# Designing a minibinder against an archaeal CRM domain protein

A histidine on one of the target's helices sits in the middle of this site, between a hydrophobic patch and an exposed stretch of backbone, with lysines around the rim. The target is an archaeal CRM domain-containing protein, and the binder is a 94-residue helical miniprotein. All structures and binding outcomes here are computed, and none is measured.

Target sequence: MSHQNEFKKVLLSSPHATLGKKGITEEFILHVQHLLKKYKIIKIKMLKSIATKTNIRSIAEQITNSTNSILLDVRGKTIIISKKKINKGN

Starting binder: DEEDEEIARIKELAKEMFEKVEEEVKNGASISAIKELAVSFMRIIFELLEDEDLAERLYYLLEIYLFEILSDEDYMEIKEALSDLLEEYEDENQ

Computed backbone of the complex, before any changes:
Amino acid sequence: MSHQNEFKKVLLSSPHATLGKKGITEEFILHVQHLLKKYKIIKIKMLKSIATKTNIRSIAEQITNSTNSILLDVRGKTIIISKKKINKGN
Amino acid sequence: DEEDEEIARIKELAKEMFEKVEEEVKNGASISAIKELAVSFMRIIFELLEDEDLAERLYYLLEIYLFEILSDEDYMEIKEALSDLLEEYEDENQ
């Protein structure tokens, strides 16, 4: 499946993970890391208790930095992230 | 030391509940039955455990275990139910 087709599938799917009011915990990060090992692209829902219009992108950056992943999309209180590509050289 | 003992209790509770879910999967329980068990476990935790931080940590540990033992399709269905429960709990305890 191409990356564009996989992105469209994830865009229409239910969230793979949810972020609750306690924020980004070690267990949440571990969960996202497990998901990214199996899926190349995942959707994360952020509950209204943690996410606002003004902080959604900051939270997204914290998640992607902590999971070494790439932010592909932000819509409402959901984000789509992907694992980084494996370099062929090393 | 007090935190280490609490973590050990959390792990034992999670292990006990995980073993029960795994047993039901091995016995061929329907996805609906497994979902009800997982949701019931977390509802009890949210209701009985005063430490909200600990309860949310248990929530993610359960999702990790479910992801490891279930098909992708079954995981997604049960995760959606657990996510709805978490949102309900947070709305009620604002």

Binder helices 3 and 4 form the interface, meeting over that histidine, the target's His31. Each mutant is compared with the reference, the best design so far. Mutations are always in the binder, and target residues are identified as such.

## Ile64→Trp/Lys79→Met

With Ile64→Trp/Lys79→Met, the predicted interaction is undermined. Trp64 gives up packing on target Leu30 and reaches target His34 instead. Met79 lies along target His16, Ala17 and Thr18 but cannot make the lysine's hydrogen bond to the target's Pro15 backbone. Either loss could be responsible, and the starting design remains the reference.

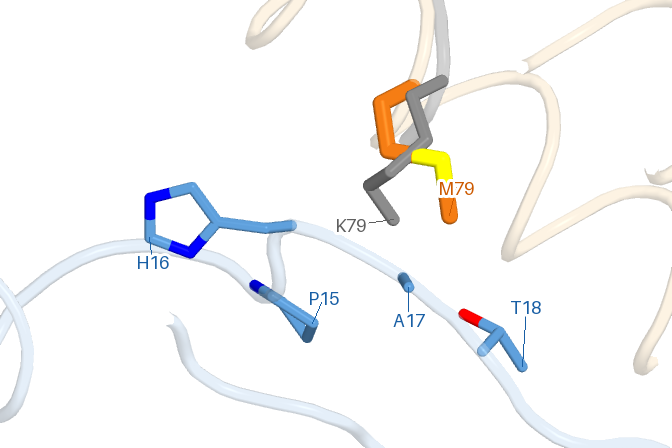
Lys79→Met beside target Pro15, His16, Ala17 and Thr18, with the old side chain gray, the new one orange and target residues blue. Only one of the repeated predictions is pictured each time, with dashes for its possible hydrogen bonds; a bond that most other predictions lack is treated as absent in the text.

## Glu56→Arg/Glu80→Leu

Glu56→Arg/Glu80→Leu renders the binder far less sticky in the model, and is dropped. No reliable bound arrangement emerges. In the reference, Glu56 rests on target Gly20 and Lys22, while Glu80 only grazes target Ser14. Arginine may be repelled by the lysine-bearing loop, though the mutations are not separated.

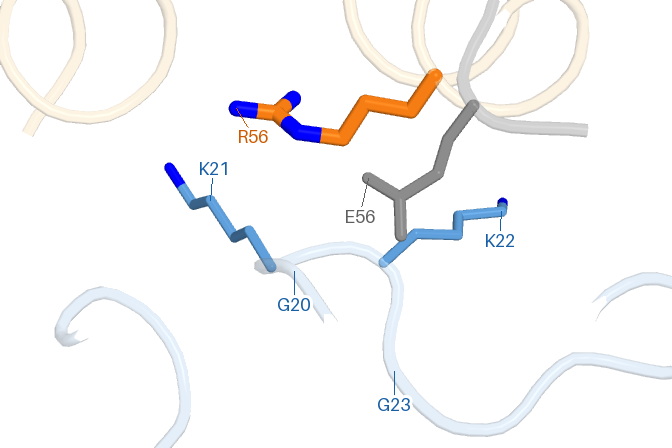
Glu56→Arg beside target Gly20, Lys21, Lys22 and Gly23.

## Phe67→His/Lys79→Leu/Glu90→Tyr

The Phe67→His/Lys79→Leu/Glu90→Tyr mutant is predicted to underperform the reference badly, and is set aside. Its placement is uncertain, so only the old contacts offer clues. It alters the hydrophobic group over target Leu35 and Tyr39, the hydrogen bond to target Pro15, and those to target Lys21 and Ser49, all at once.

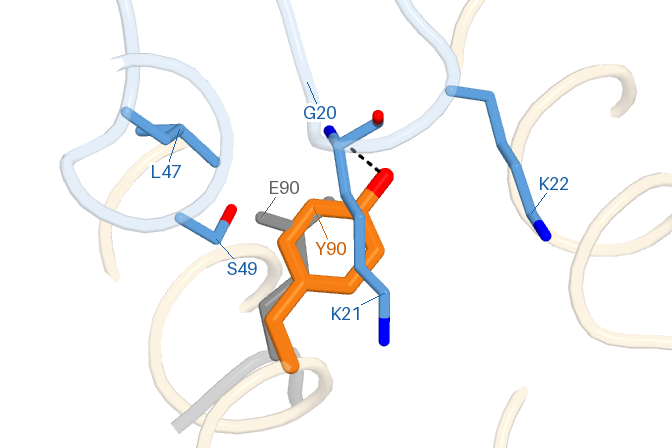
Glu90→Tyr beside target Gly20, Lys21, Lys22, Leu47 and Ser49.

## Asp72→Pro

The computed verdict on Asp72→Pro is probably a worse binder, so it is not kept. Proline still touches target Tyr39, but the salt bridge and packing with target Lys38 disappear. Losing that charge pair is the likely cost, although proline also constrains the backbone at the start of helix 4.

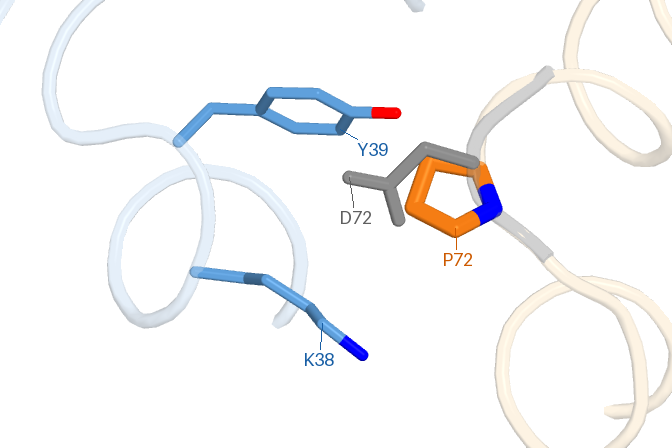
Asp72→Pro beside target Lys38 and Tyr39.

## Lys15→Pro/Glu63→Ser/Glu87→Asp

Lys15→Pro/Glu63→Ser/Glu87→Asp reinforces the modelled interaction and becomes the reference. Position 15, in helix 1, makes no lasting target contact. Ser63 touches target His31 without the former hydrogen bond, and Asp87 keeps target Leu47 but loses the salt bridge to target Lys45. Binder Ile64 and Glu68 now pack against target His34. A smaller residue at 63 may let helix 3 settle differently, but no single mutation can be credited.

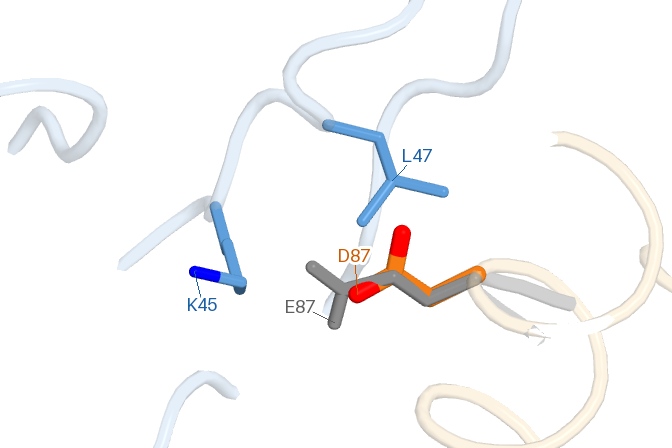
Glu87→Asp beside target Lys45 and Leu47.

## Phe67→Ile

Phe67→Ile leaves the binder about as sticky as before in the prediction, and Phe67 stays. Isoleucine still covers target His34, Leu35 and Lys38 but no longer reaches target Tyr39. The binder backbone at 67, 70 and 72 picks up hydrogen bonds to target Lys38 and Tyr39, while contacts with target His16 are lost. The ring appears dispensable.

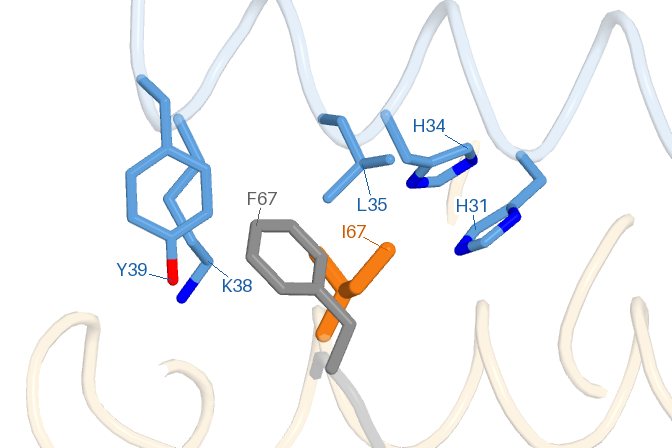
Phe67→Ile beside target His31, His34, Leu35, Lys38 and Tyr39.

## Glu90→Phe

Glu90→Phe is expected to underperform the reference and is not adopted. Glutamate hydrogen-bonds to the target's Lys21 backbone and to target Ser49. Phenylalanine packs against target Lys21 and Leu47 but makes neither bond, suggesting that this site values a polar partner over added hydrophobic surface.

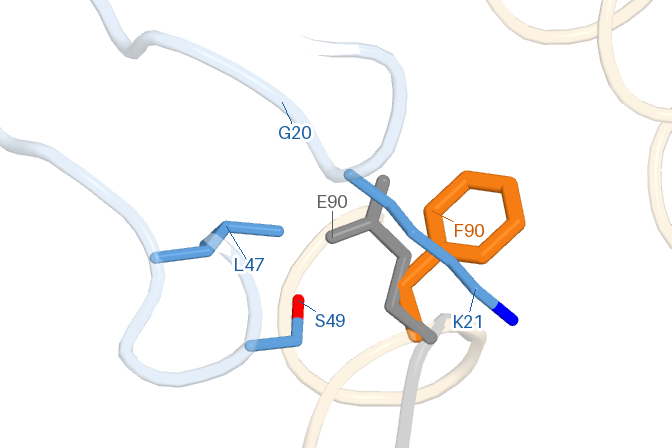
Glu90→Phe beside target Gly20, Lys21, Leu47 and Ser49.

## Tyr59→Lys/Asp87→Ser

For Tyr59→Lys/Asp87→Ser, the prediction is a much worse binder, and the reference stands. No convincing complex forms in the model. Tyr59 only brushes target Thr18, and Asp87 rests on target Leu47, so the old contacts hardly explain the collapse. Both mutations make the binder more positive, which may suit the lysine-rich target poorly.

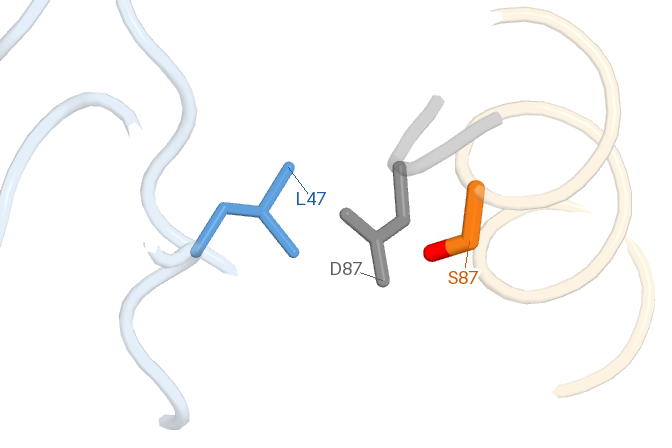
Asp87→Ser beside target Leu47.

## Lys79→Phe

With Lys79→Phe, the predicted interaction is reinforced, and this mutant is the new reference. In the preceding reference, lysine packs on target His16 and Ala17 and hydrogen-bonds to target Thr18. Phenylalanine gives up that bond, covers the same residues and extends to target His31. The ring plausibly fills the space between the target's strand and helix, and it also removes a positive charge.

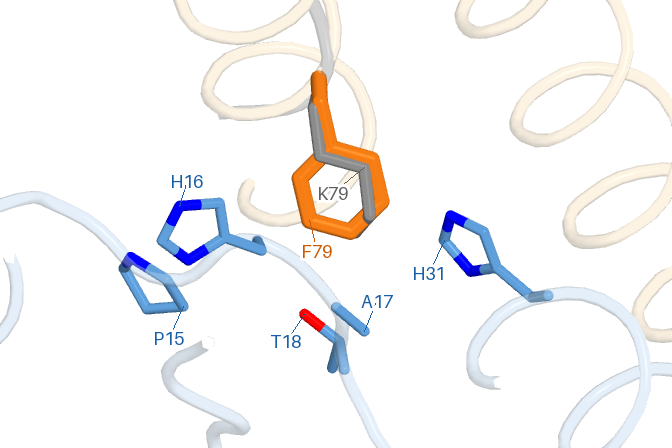
Lys79→Phe beside target Pro15, His16, Ala17, Thr18 and His31.

## Phe67→Val/Asp87→Glu

Phe67→Val/Asp87→Glu makes the modelled binder neither more nor less sticky, and is not carried forward. Valine behaves like isoleucine, releasing target Tyr39 while the nearby binder backbone gains hydrogen bonds. The longer Glu87 restores the salt bridge to target Lys45, with no evident net benefit.

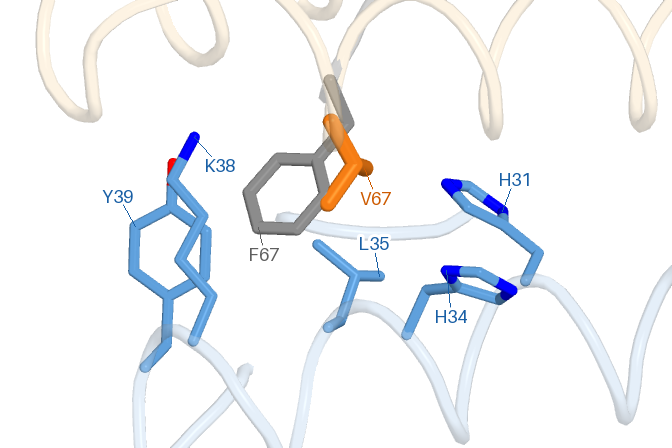
Phe67→Val beside target His31, His34, Leu35, Lys38 and Tyr39.

## Glu52→Ser/Tyr59→Gly/Glu90→Gln

The Glu52→Ser/Tyr59→Gly/Glu90→Gln mutant is predicted to perform like the reference, which is retained. Ser52 loses the salt bridges to target Lys21 and Lys22, but binder Asp51 pairs with that Lys21 and may compensate. Gly59 gives up only a marginal contact. Gln90 loses target Ser49 yet keeps the hydrogen bond to the target's Lys21 backbone, so that bond may matter more than the charge.

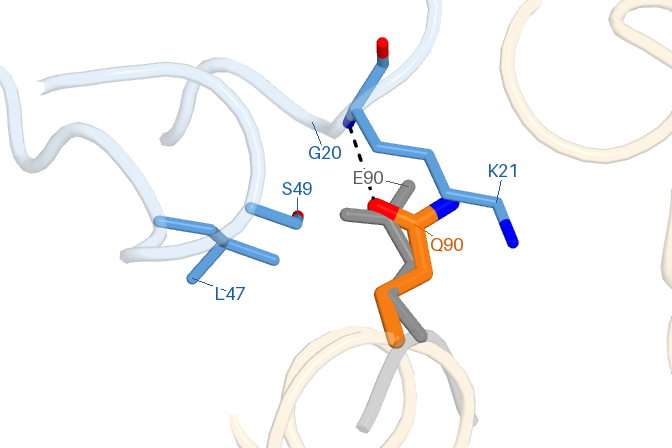
Glu90→Gln beside target Gly20, Lys21, Leu47 and Ser49.

## Glu56→Ser/Phe67→Val

The computed verdict on Glu56→Ser/Phe67→Val is probably a better binder, and it takes over as the reference. Ser56 keeps target Lys22 but leaves target Gly20. Val67 packs on target His34 and Leu35, the backbone bonds to target Lys38 and Tyr39 reappear, and binder Tyr60 gains target His31. Shorter side chains may let helix 3 sit closer. Val67 brought no gain alongside Glu87, which hints at Ser56 or the combination without isolating either.

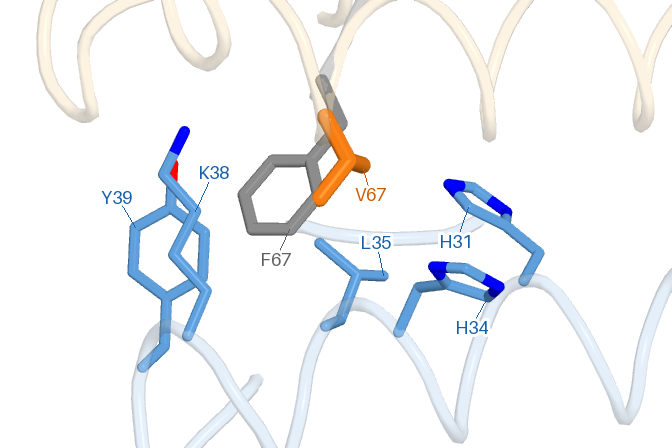
Phe67→Val beside target His31, His34, Leu35, Lys38 and Tyr39.

## Ser71→Gly/Glu80→Asp

Ser71→Gly/Glu80→Asp severely undermines the predicted interaction and is discarded. The model cannot place the mutant with confidence. The original residues only skim target Lys38 and Ser14, so contacts do not account for this. Glycine may loosen the loop between helices 3 and 4, and aspartate favors a helix less than glutamate does.

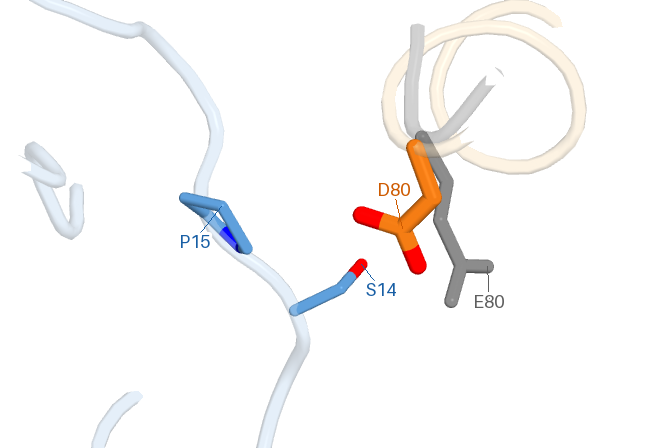
Glu80→Asp beside target Ser14 and Pro15, with the mutant laid onto the earlier design's pose.

## Asp53→Glu/Leu61→Val/Leu86→Ile

Asp53→Glu/Leu61→Val/Leu86→Ile renders the binder less sticky in the model, so the reference holds. Glu53 loses the salt bridge to target Lys22, Val61 scarcely reaches target Glu27, and Ile86 keeps target Leu47. Binder Glu6 also comes close to target Glu26 and Glu27, a likely repulsion. Asp87 loses the salt bridge to target Lys45 that it makes in the current reference. The cost could be spread across these changes.

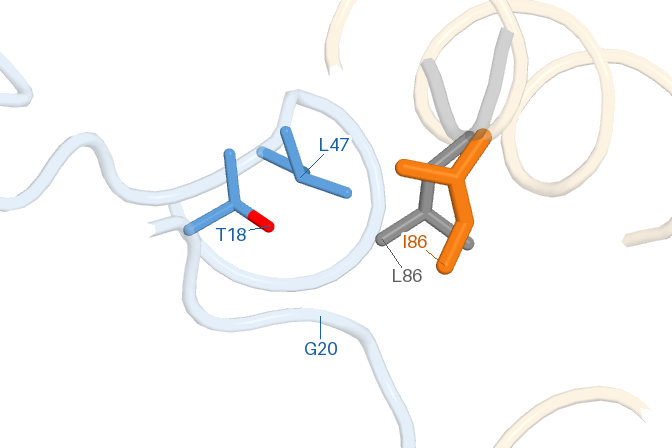
Leu86→Ile beside target Thr18, Gly20 and Leu47.

## Leu61→Ile

Leu61→Ile is expected to match the reference, and leucine stays. Both side chains pack against target Glu27, suggesting that branching matters little here provided the residue reaches across.

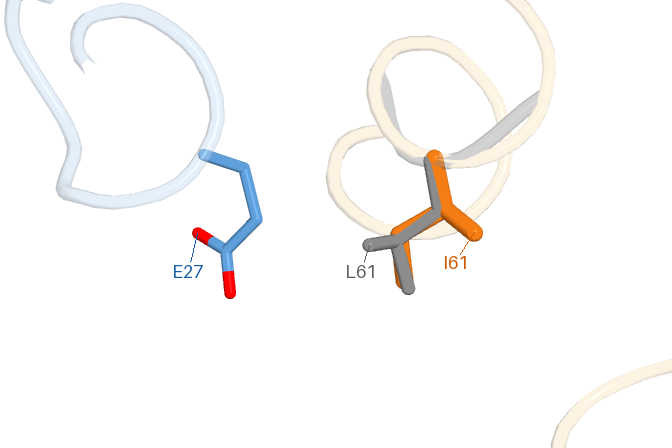
Leu61→Ile beside target Glu27.

## Ile7→Lys/Phe79→Asn/Asp87→Glu

By prediction, Ile7→Lys/Phe79→Asn/Asp87→Glu is probably a neutral change, and it is not adopted. Position 7 stays clear of the target, and Glu87 reproduces the aspartate's contacts. Asn79 exchanges the ring's packing for hydrogen bonds to the target backbone at Pro15 and His16. At least in this combination, polar contacts seem able to replace the ring.

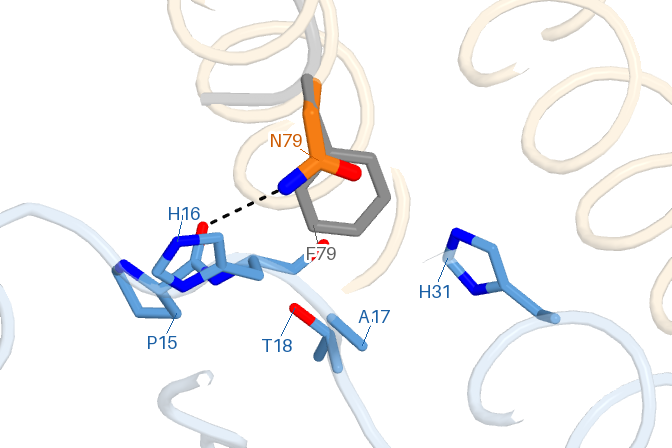
Phe79→Asn beside target Pro15, His16, Ala17, Thr18 and His31.

## The resulting design

The best design carries Lys15→Pro/Glu56→Ser/Glu63→Ser/Phe67→Val/Lys79→Phe/Glu87→Asp. It is predicted to bind far better than the starting design, with a confidently modelled interface.

Final binder: DEEDEEIARIKELAPEMFEKVEEEVKNGASISAIKELAVSFMRIIFELLEDEDLASRLYYLLSIYLVEILSDEDYMEIFEALSDLLDEYEDENQ

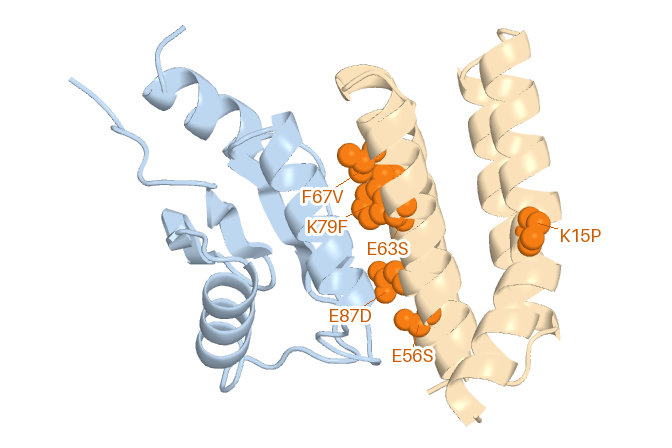
The whole final complex, with the target pale blue, the binder pale orange and side chains that differ from the start as orange spheres.

## What this target wants

The predictions favor a binder that surrounds target His31, here with Tyr60, Ser63, Ile64, Tyr75 and Phe79. The tyrosines, never varied, also hydrogen-bond to the target backbone at His16, Thr18 and Gly20. Phenylalanine at binder position 79 is the only gain traced to a single mutation, though asparagine holds level in combination. Position 67 suits a hydrophobic residue over target Leu35, and valine is enough. Position 61 accepts leucine or isoleucine, and serines at 56 and 63 both belong to improved mutants.

Around the rim, the models favor acidic or polar partners for the target's lysines: Asp72 for Lys38, Asp53 for Lys22, aspartate or glutamate at 87 near Lys45, and glutamate or glutamine at 90 for the Lys21 backbone.

The clearest things to avoid are proline at binder position 72 and phenylalanine at 90, each predicted to weaken binding on its own. Arg56, Lys59, Gly71 and replacements for Glu80 also call for caution, though their poor predictions all come from combined mutations.